# Substitutions in a nanobody against a bacterial GGDEF domain-containing protein

The target is a bacterial GGDEF domain-containing protein, possibly just one domain of it.

Target sequence: MSSIQPVSPSKAEIDEESRRVRRLRIVVNLSLSIIAQGNLPYAEAQEIAAAARRLAEALFPGKGEVYDLLYRPKFRRLINEVYHLQ

The starting design is a 124-residue nanobody: QVQLVESGGSLVQPGGSLRLSCAASGRTESLLIAGWFRQAPGKEREFVAAIARSSGSTNYADSAKGRFTLSRDNTKNTVYLQMNSLKPDDTAVYYCAALYSVGGDGGDPDGLYWGQGTQVTVSS

Predicted complex (target, then binder):
């Protein structure tokens, strides 16, 4: 009778996940910086925010809730400020 | 298939100037933001400058402000980074990056693409 084995990530898996996290952070920060300039139509700012979220889904399948916890508030707050929403 | 091709990196003396180019091909109607990042040995890749395709709005890192100018030619789908007053600290591999709208047609690739990089070396 086999036991349930714990799954431990290898060094290669940790390194790959770190690269994915860094890539996502870069895109999020770039997206926020561009939106903050205030020169975009509202629809384009929304499209940029959506592109960042879809990249997160591609990099971390099934982790959309984590992204929504970590980054969606930053985008929402910034867009509300730039476009004078409540 | 999206491709980004950088050119223009070379060896220059401190105080010199250099112009980098990045030509984009593939799905260019879906391009949202294009720009430049750089990576010096042993350091993380850092943001330099970016431009929104539709509005032309630009954003510069503090290290680039006043010295670097980003411009675009939408007819050639090319962005340019004019770098003036170069310093040894500007030595890095410069990467073109582009964020694309990920379509709703399923199977879309990542929205973020990178070129292979072009070396800029500022040395006396």
């Amino acid at each position: 009778m086999s036991s349930i084995q714990p799954v431990s990530p290898s060094k290669a898996e940790i390194d790959e996940e770190s690269r994915r996290v860094r890539r996502l952070r870069i895109v999020v920060n770039l997206s926020l910086s561009i939106i903050a300039q205030g020169n975009l139509p509202y629809a384009e700012a929304q499209e940029i925010a959506a592109a960042a979220r879809r990249l997160a889904e591609a990099l971390f399948p099934g982790k959309g809730e984590v992204y929504d916890l970590l980054y969606r508030p930053k985008f929402r707050r910034l867009i509300n400020e730039v476009y004078h929403l409540q | 298939q999206v491709q980004l091709v950088e050119s223009g990196g070379s060896l220059v003396q401190p105080g010199g100037s250099l112009r980098l180019s990045c030509a984009a091909s593939g799905r260019t109607e879906s391009l949202l933001i294009a720009g430049w990042f750089r990576q010096a040995p042993g350091k993380e890749r850092e943001f330099v400058a970016a431009i929104a395709r539709s509005s032309g709005s630009t954003n510069y890192a503090d290290s680039a402000k006043g010295r670097f100018t980003l411009s675009r030619d939408n007819t050639k789908n090319t962005v340019y980074l004019q770098m003036n007053s170069l310093k040894p600290d500007d030595t890095a591999v410069y990467y073109c990056a582009a964020l694309y709208s990920v379509g709703g047609d399923g199977g879309d690739p990542d929205g973020l693409y990178w070129g292979q990089g072009t070396q800029v070396t500022v040395s006396s």

Numbering is sequential along each chain, without an antibody scheme. All structures and binding effects here are inferred by computation, not observed.

The nanobody sits against a largely helical surface. Its CDR1 residues Leu32 and Ile33 meet target Glu47, Ile48 and Ile34, while framework residues Phe37 and Phe47 cover target Leu30. CDR2 hydrogen-bonds to target Glu44 and Ser33, and CDR3 lies across target Arg23, Val27, Ala51, Arg54 and Leu55.

## Design 1

Problem: Binder Leu32, in CDR1, rests against target Glu47 and Ile48. For predicted binding, is p.Leu32Phe one to keep or toss?

Solution: Toss; predicted binding worsens sharply. No reliable pose emerges, so the cause is uncertain, but a rigid ring may not fit where leucine does.

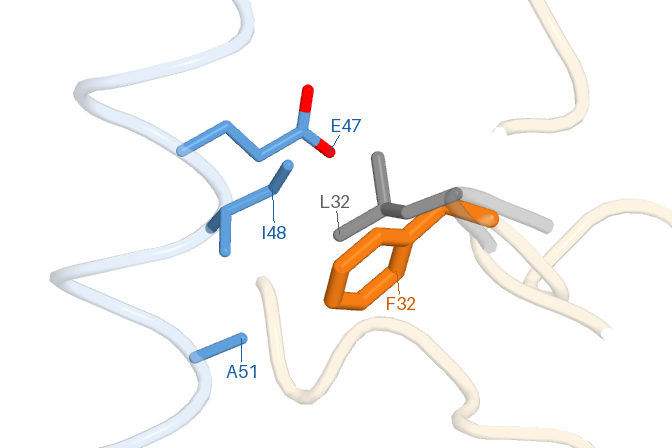
The p.Leu32Phe site near target Glu47, Ile48 and Ala51, with the old side chain gray, the new one orange and target residues blue. Throughout, dashed lines are the polar contacts of just the one model drawn; the text goes by what most predictions agree on, which may be fewer bonds.

## Design 2

Problem: Binder Tyr100, in CDR3, only grazes target Ala51. Does p.Tyr100Glu give better predicted affinity than the best design so far?

Solution: No, much poorer predicted affinity, and the complex cannot be modelled with confidence. So faint a contact does not explain the loss; the ring may help support the loop.

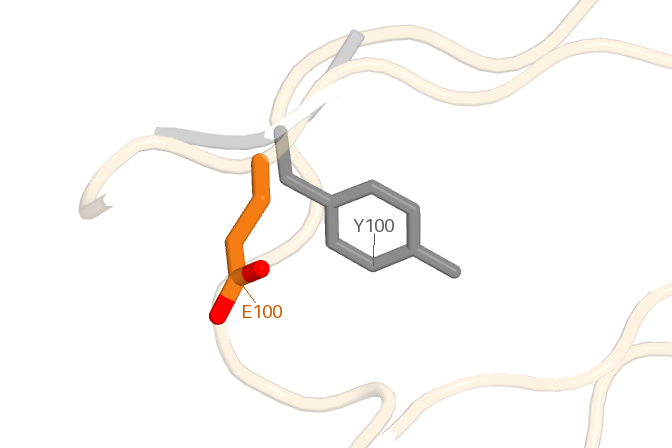
The p.Tyr100Glu site, with no target residue close enough to draw.

## Design 3

Problem: Binder Ile33, in CDR1, nestles against target Ile34 and Ile48. Does p.Ile33Val tend to improve or spoil modelled binding?

Solution: It tends to spoil it, badly, leaving no dependable pose. Valine is one carbon shorter and may not reach far enough into this hydrophobic patch.

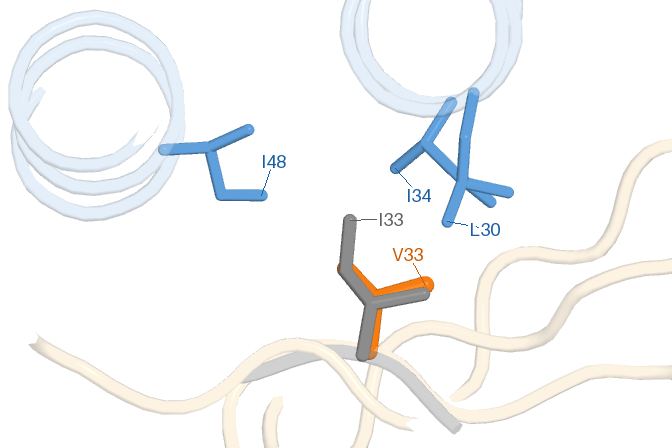
The p.Ile33Val site near target Leu30, Ile34 and Ile48.

## Design 4

Problem: Binder Gly111, in CDR3, has no consistent contact with the target. Does p.Gly111Leu leave predicted binding unchanged?

Solution: No, predicted binding goes down, and the nanobody's placement becomes uncertain. Contacts offer no explanation, though the loop may need glycine's small size or backbone freedom.

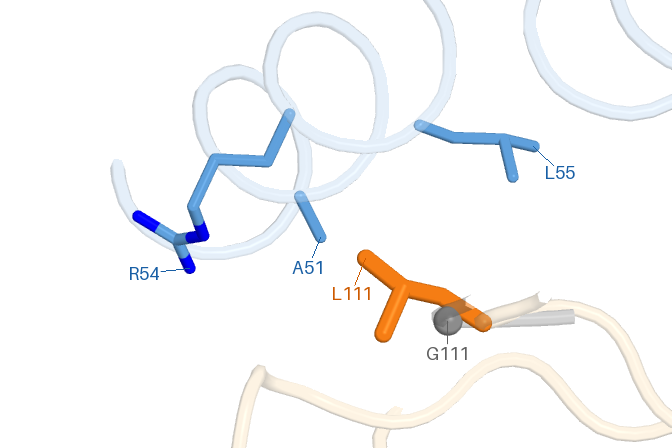
The p.Gly111Leu site near target Ala51, Arg54 and Leu55.

## Design 5

Problem: Binder Leu112, in CDR3, lies against target Arg23, Val27 and Leu55. How does p.Leu112Ile compare with the best design so far in computed affinity?

Solution: It falls far short, with no trustworthy pose. Isoleucine is just as large and hydrophobic but branches nearer the backbone, which suggests that shape matters here.

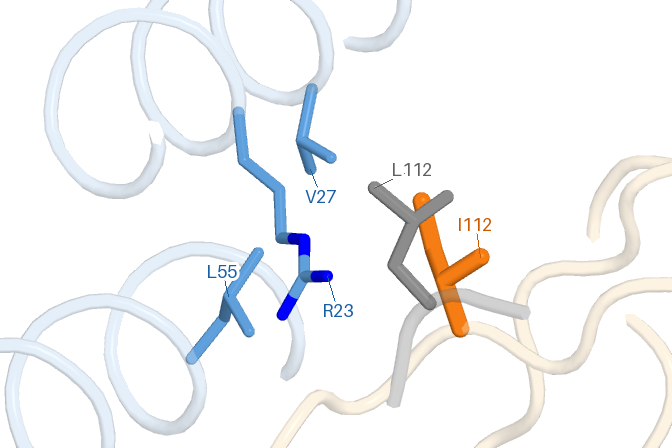
The p.Leu112Ile site near target Arg23, Val27 and Leu55.

## Design 6

Problem: Binder Leu112 touches one charged target residue, Arg23, alongside nonpolar Val27 and Leu55. Does p.Leu112Asp weaken or strengthen predicted binding?

Solution: It weakens predicted binding, and no convincing pose is found. Any attraction to the arginine probably cannot repay putting a carboxylate against nonpolar side chains.

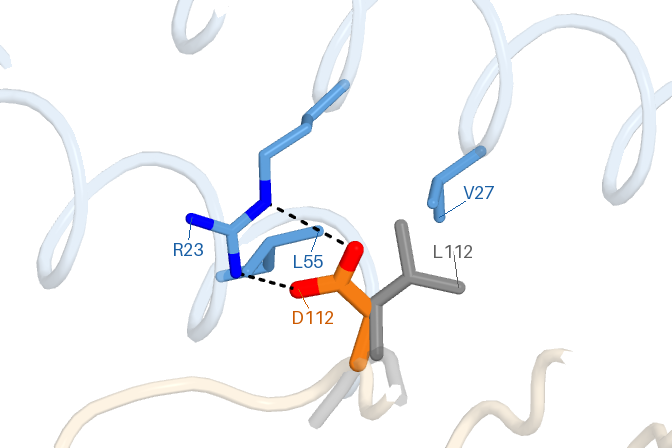
The p.Leu112Asp site near target Arg23, Val27 and Leu55.

## Design 7

Problem: Binder Ser54, in CDR2, hydrogen-bonds to target Glu44. For predicted binding, is p.Ser54Arg one to keep or toss?

Solution: Keep; predicted binding improves greatly, making this the best design so far. Binder Arg54 forms a salt bridge with target Glu47, lies against Glu44 and makes a backbone hydrogen bond with it. Binder Ser55 also gains hydrogen bonds to Glu44, and binder Asn59 gains one to target Gln37, although binder Leu99 loses target Ala51. A long, positive side chain appears to suit this acidic patch and may help seat the whole loop.

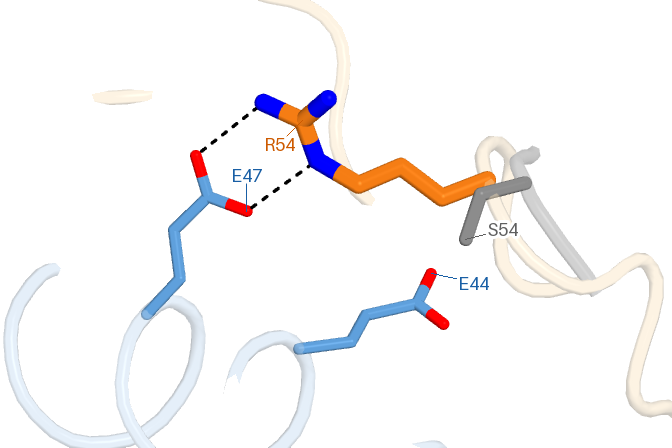
The p.Ser54Arg site near target Glu44 and Glu47.

## Design 8

Problem: With p.Ser54Arg carried forward, binder Leu99 in CDR3 touches target Val27. Does p.Leu99Lys give better predicted affinity than the best design so far?

Solution: No, much poorer predicted affinity, without a reliable pose. Lysine probably brings a charge into a nonpolar spot, where shedding its water is costly.

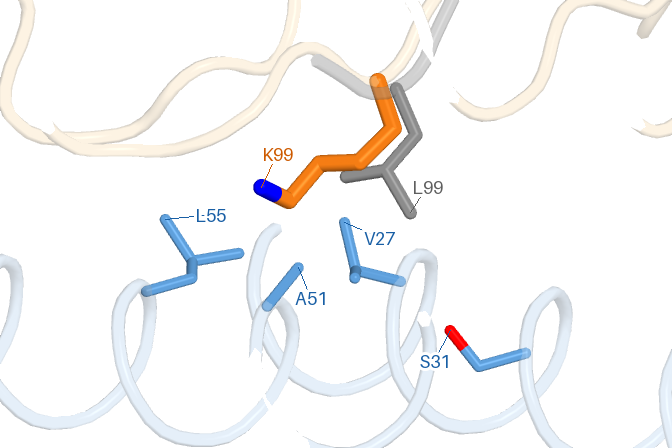
The p.Leu99Lys site near target Val27, Ser31, Ala51 and Leu55.

## Design 9

Problem: Binder Ser55, in CDR2, touches target Pro41 and makes backbone and side-chain hydrogen bonds with target Glu44. Does p.Ser55Val tend to improve or spoil modelled binding?

Solution: It tends to spoil it severely. Val55 touches target Leu40 instead, and the Glu44 bonds disappear, including the backbone bond from binder Arg54. Binder Ser57 and Asn59 lose packing too. Hydrophobic contacts gained elsewhere, with target Leu30, Ala51 and Leu55, do not compensate, suggesting that serine's hydroxyl helps anchor CDR2.

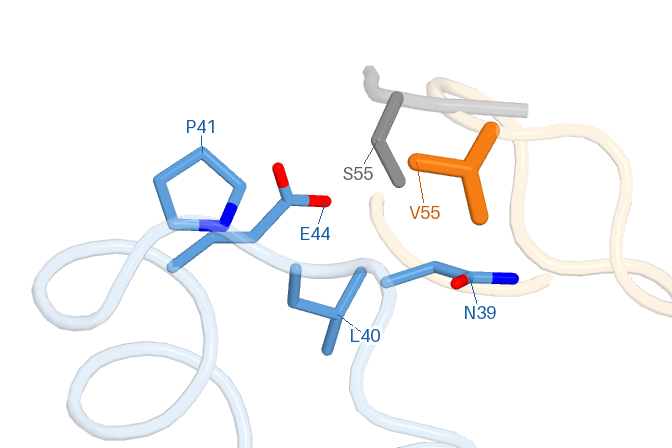
The p.Ser55Val site near target Asn39, Leu40, Pro41 and Glu44.

## Design 10

Problem: Binder Leu112 now lies against target Arg23, Ile26 and Val27, with a backbone hydrogen bond to Arg23. Does p.Leu112Lys leave predicted binding unchanged?

Solution: No, predicted binding goes down. The nanobody shifts, and Lys112 finds no lasting contact. Binder Ser101 and Val102 lose hydrogen bonds to target Arg54, while binder Arg45 ends up near the like charge of target Arg22. Lysine probably suits neither the hydrophobic patch nor the positive Arg23 beside it.

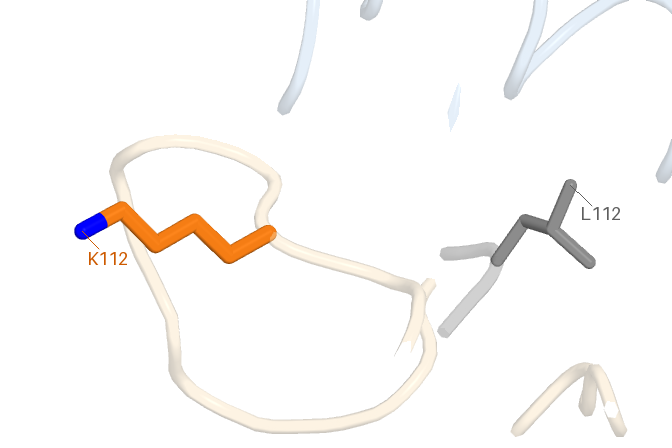
The p.Leu112Lys site, with the old binder laid onto the new pose and no target residue close enough to draw.

## Design 11

Problem: Binder Leu99 rests on target Val27. How does p.Leu99Phe compare with the best design so far in computed affinity?

Solution: It comes out ahead and becomes the best design so far. Phe99 keeps Val27 and also reaches target Ala51 and Ala52. Binder Phe37 regains target Leu30, binder Arg54 settles against target Glu47, and binder Val102 trades its backbone hydrogen bond with target Arg54 for packing. The small alanines seem to leave a nonpolar hollow that a ring fills better than leucine and that lysine's charge does not suit.

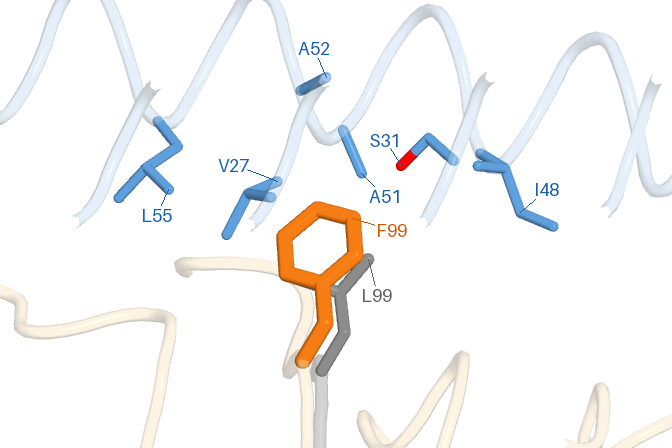
The p.Leu99Phe site near target Val27, Ser31, Ile48, Ala51, Ala52 and Leu55.

## Design 12

Problem: The nanobody now carries p.Ser54Arg and p.Leu99Phe. Its CDR2 residue Asn59 touches target Ser33, Ile34 and Gln37, hydrogen-bonding to Ser33 and Gln37. Does p.Asn59His weaken or strengthen predicted binding?

Solution: Neither; the prediction is steady, and asparagine stays. His59 still touches Ser33 and bonds to Gln37, but gives up Ile34 and the Ser33 bond. Binder Ser57 gains target Leu40 as binder Phe37 loses target Leu30. Either polar side chain seems adequate.

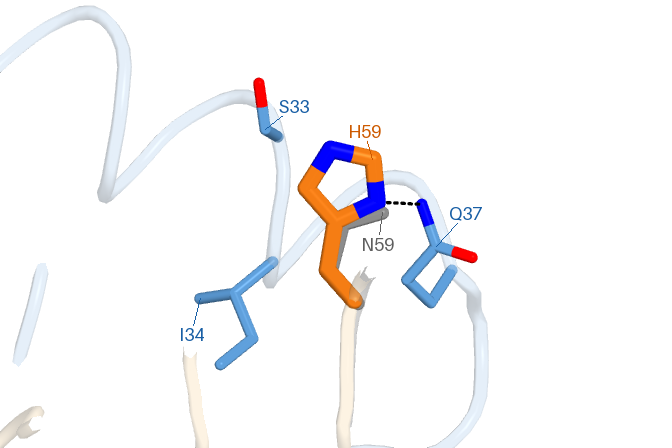
The p.Asn59His site near target Ser33, Ile34 and Gln37.

## Design 13

Problem: Binder Ser57, in CDR2, touches Asn39 in a target loop. For predicted binding, is p.Ser57Tyr one to keep or toss?

Solution: Either; predicted binding is essentially unaffected, so serine remains. Tyr57 keeps Asn39 and adds target Leu40, but this contact may be too exposed to contribute much.

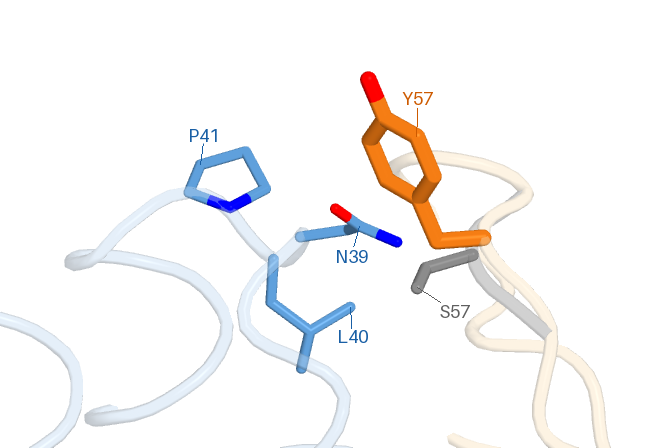
The p.Ser57Tyr site near target Asn39, Leu40 and Pro41.

## Design 14

Problem: Binder Val102, in CDR3, leans on target Arg54 and Leu55. Does p.Val102Pro give better predicted affinity than the best design so far?

Solution: No, about equal predicted affinity, and valine is retained. Pro102 holds both contacts and adds target Ala51. Binder Leu32 and Ala52 gain target Ile48 and Ile34, respectively, while binder Arg54 loses packing on target Glu47. The two compact, nonpolar residues seem to serve equally well.

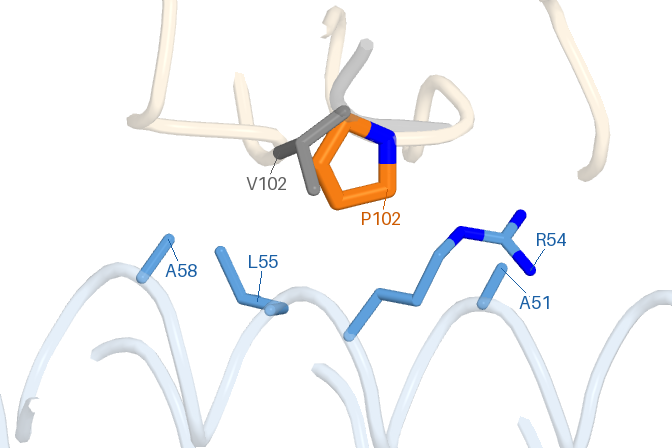
The p.Val102Pro site near target Ala51, Arg54, Leu55 and Ala58.

## Design 15

Problem: Binder Arg53, in CDR2, just brushes target Glu44. Does p.Arg53Trp tend to improve or spoil modelled binding?

Solution: It seems to do neither and is not adopted. Trp53 is equally marginal against Glu44, though binder Ala52 picks up target Ile34. This side chain probably lies mostly outside the interface.

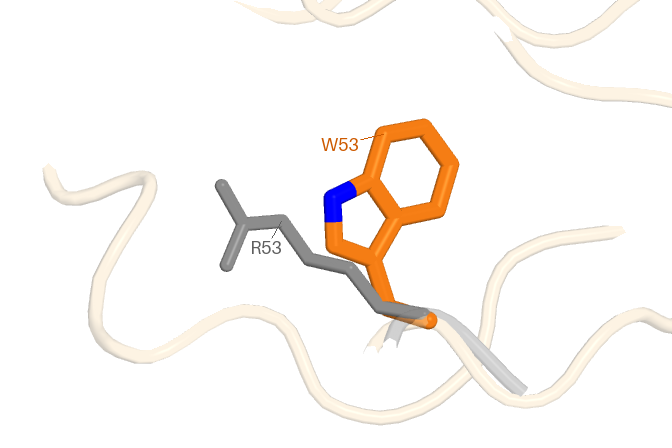
The p.Arg53Trp site, with no target residue close enough to draw.

## Design 16

Problem: Binder Ile33 now fits against target Leu30, Ile34 and Ile48. Does p.Ile33Thr leave predicted binding unchanged?

Solution: No, predicted binding goes down. Thr33 only skims those three residues, and binder Phe37 loses Leu30. Threonine and valine are both shorter than isoleucine, so lost hydrophobic reach is a plausible shared cause.

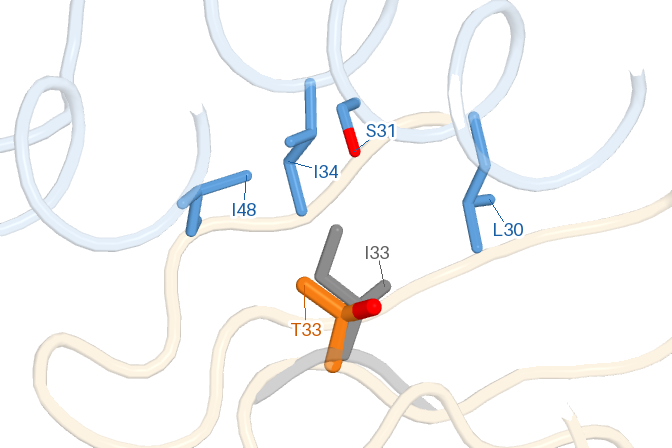
The p.Ile33Thr site near target Leu30, Ser31, Ile34 and Ile48.

## Design 17

Problem: Binder Asp108, in CDR3, makes no sustained target contact. How does p.Asp108Tyr compare with the best design so far in computed affinity?

Solution: It matches closely, and aspartate stays. Tyr108 finds no regular partner either, so the position probably faces solvent.

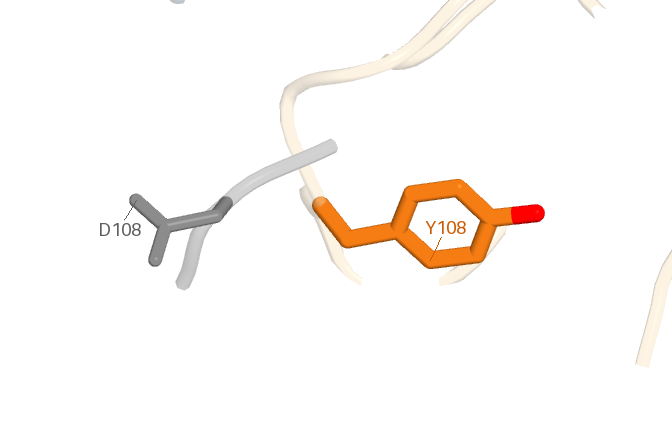
The p.Asp108Tyr site, with the old binder laid onto the new pose and no target residue close enough to draw.

## Design 18

Problem: Binder Leu112 sits against target Arg23, Ile26 and Val27. Does p.Leu112Trp weaken or strengthen predicted binding?

Solution: It weakens predicted binding greatly, and no credible pose results. Tryptophan may be too bulky. With isoleucine, aspartate and lysine also losing, the site appears to need both leucine's shape and its nonpolar character.

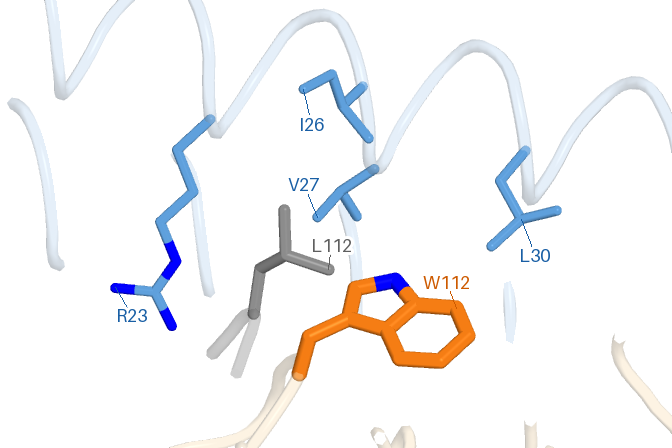
The p.Leu112Trp site near target Arg23, Ile26, Val27 and Leu30.

## The best design overall

Design 11, carrying p.Ser54Arg and p.Leu99Phe, is the best overall. It is predicted to bind far better than the starting design, with a confidently modelled interface.

Its sequence: QVQLVESGGSLVQPGGSLRLSCAASGRTESLLIAGWFRQAPGKEREFVAAIARRSGSTNYADSAKGRFTLSRDNTKNTVYLQMNSLKPDDTAVYYCAAFYSVGGDGGDPDGLYWGQGTQVTVSS

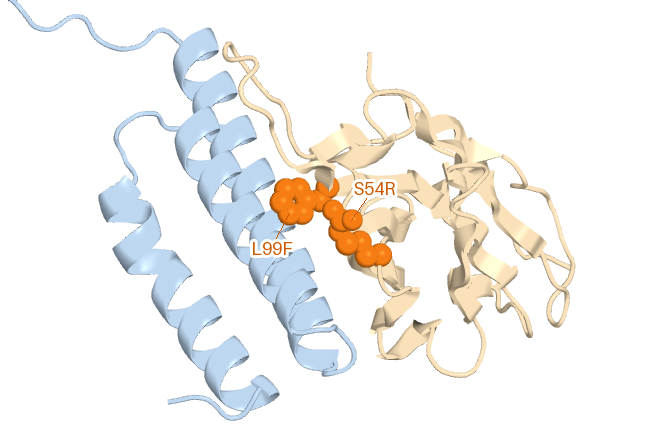
The whole final complex, with the target pale blue, the binder pale orange and the side chains that differ from the start as orange spheres.

## What this target wants from a binder

The predictions favor closely fitted hydrophobic side chains across the target's helices. Binder Ile33 covers Leu30, Ile34 and Ile48; binder Phe99 spans Val27, Ala51 and Ala52; and binder Leu112 meets Arg23, Ile26 and Val27. Framework residues Phe37, Phe47 and Trp114 complete the cover over target Ile26 and Leu30.

At target Glu44 and Glu47, they favor a long, positive side chain at binder position 54 and a small hydrogen-bonding one at 55. Binder Asn59, Ser101 and Asp110 add polar links to target Gln37, Arg54 and Arg23, respectively. Binder positions 53, 57, 59, 102 and 108 each tolerate the one alternative tried, without a predicted gain.

The predictions argue against charge at binder positions 99 and 112, a shorter side chain at 33, phenylalanine at 32, valine at 55, and a reshaped or larger side chain at 112. They also favor keeping binder Tyr100 and Gly111, even though neither makes much direct contact.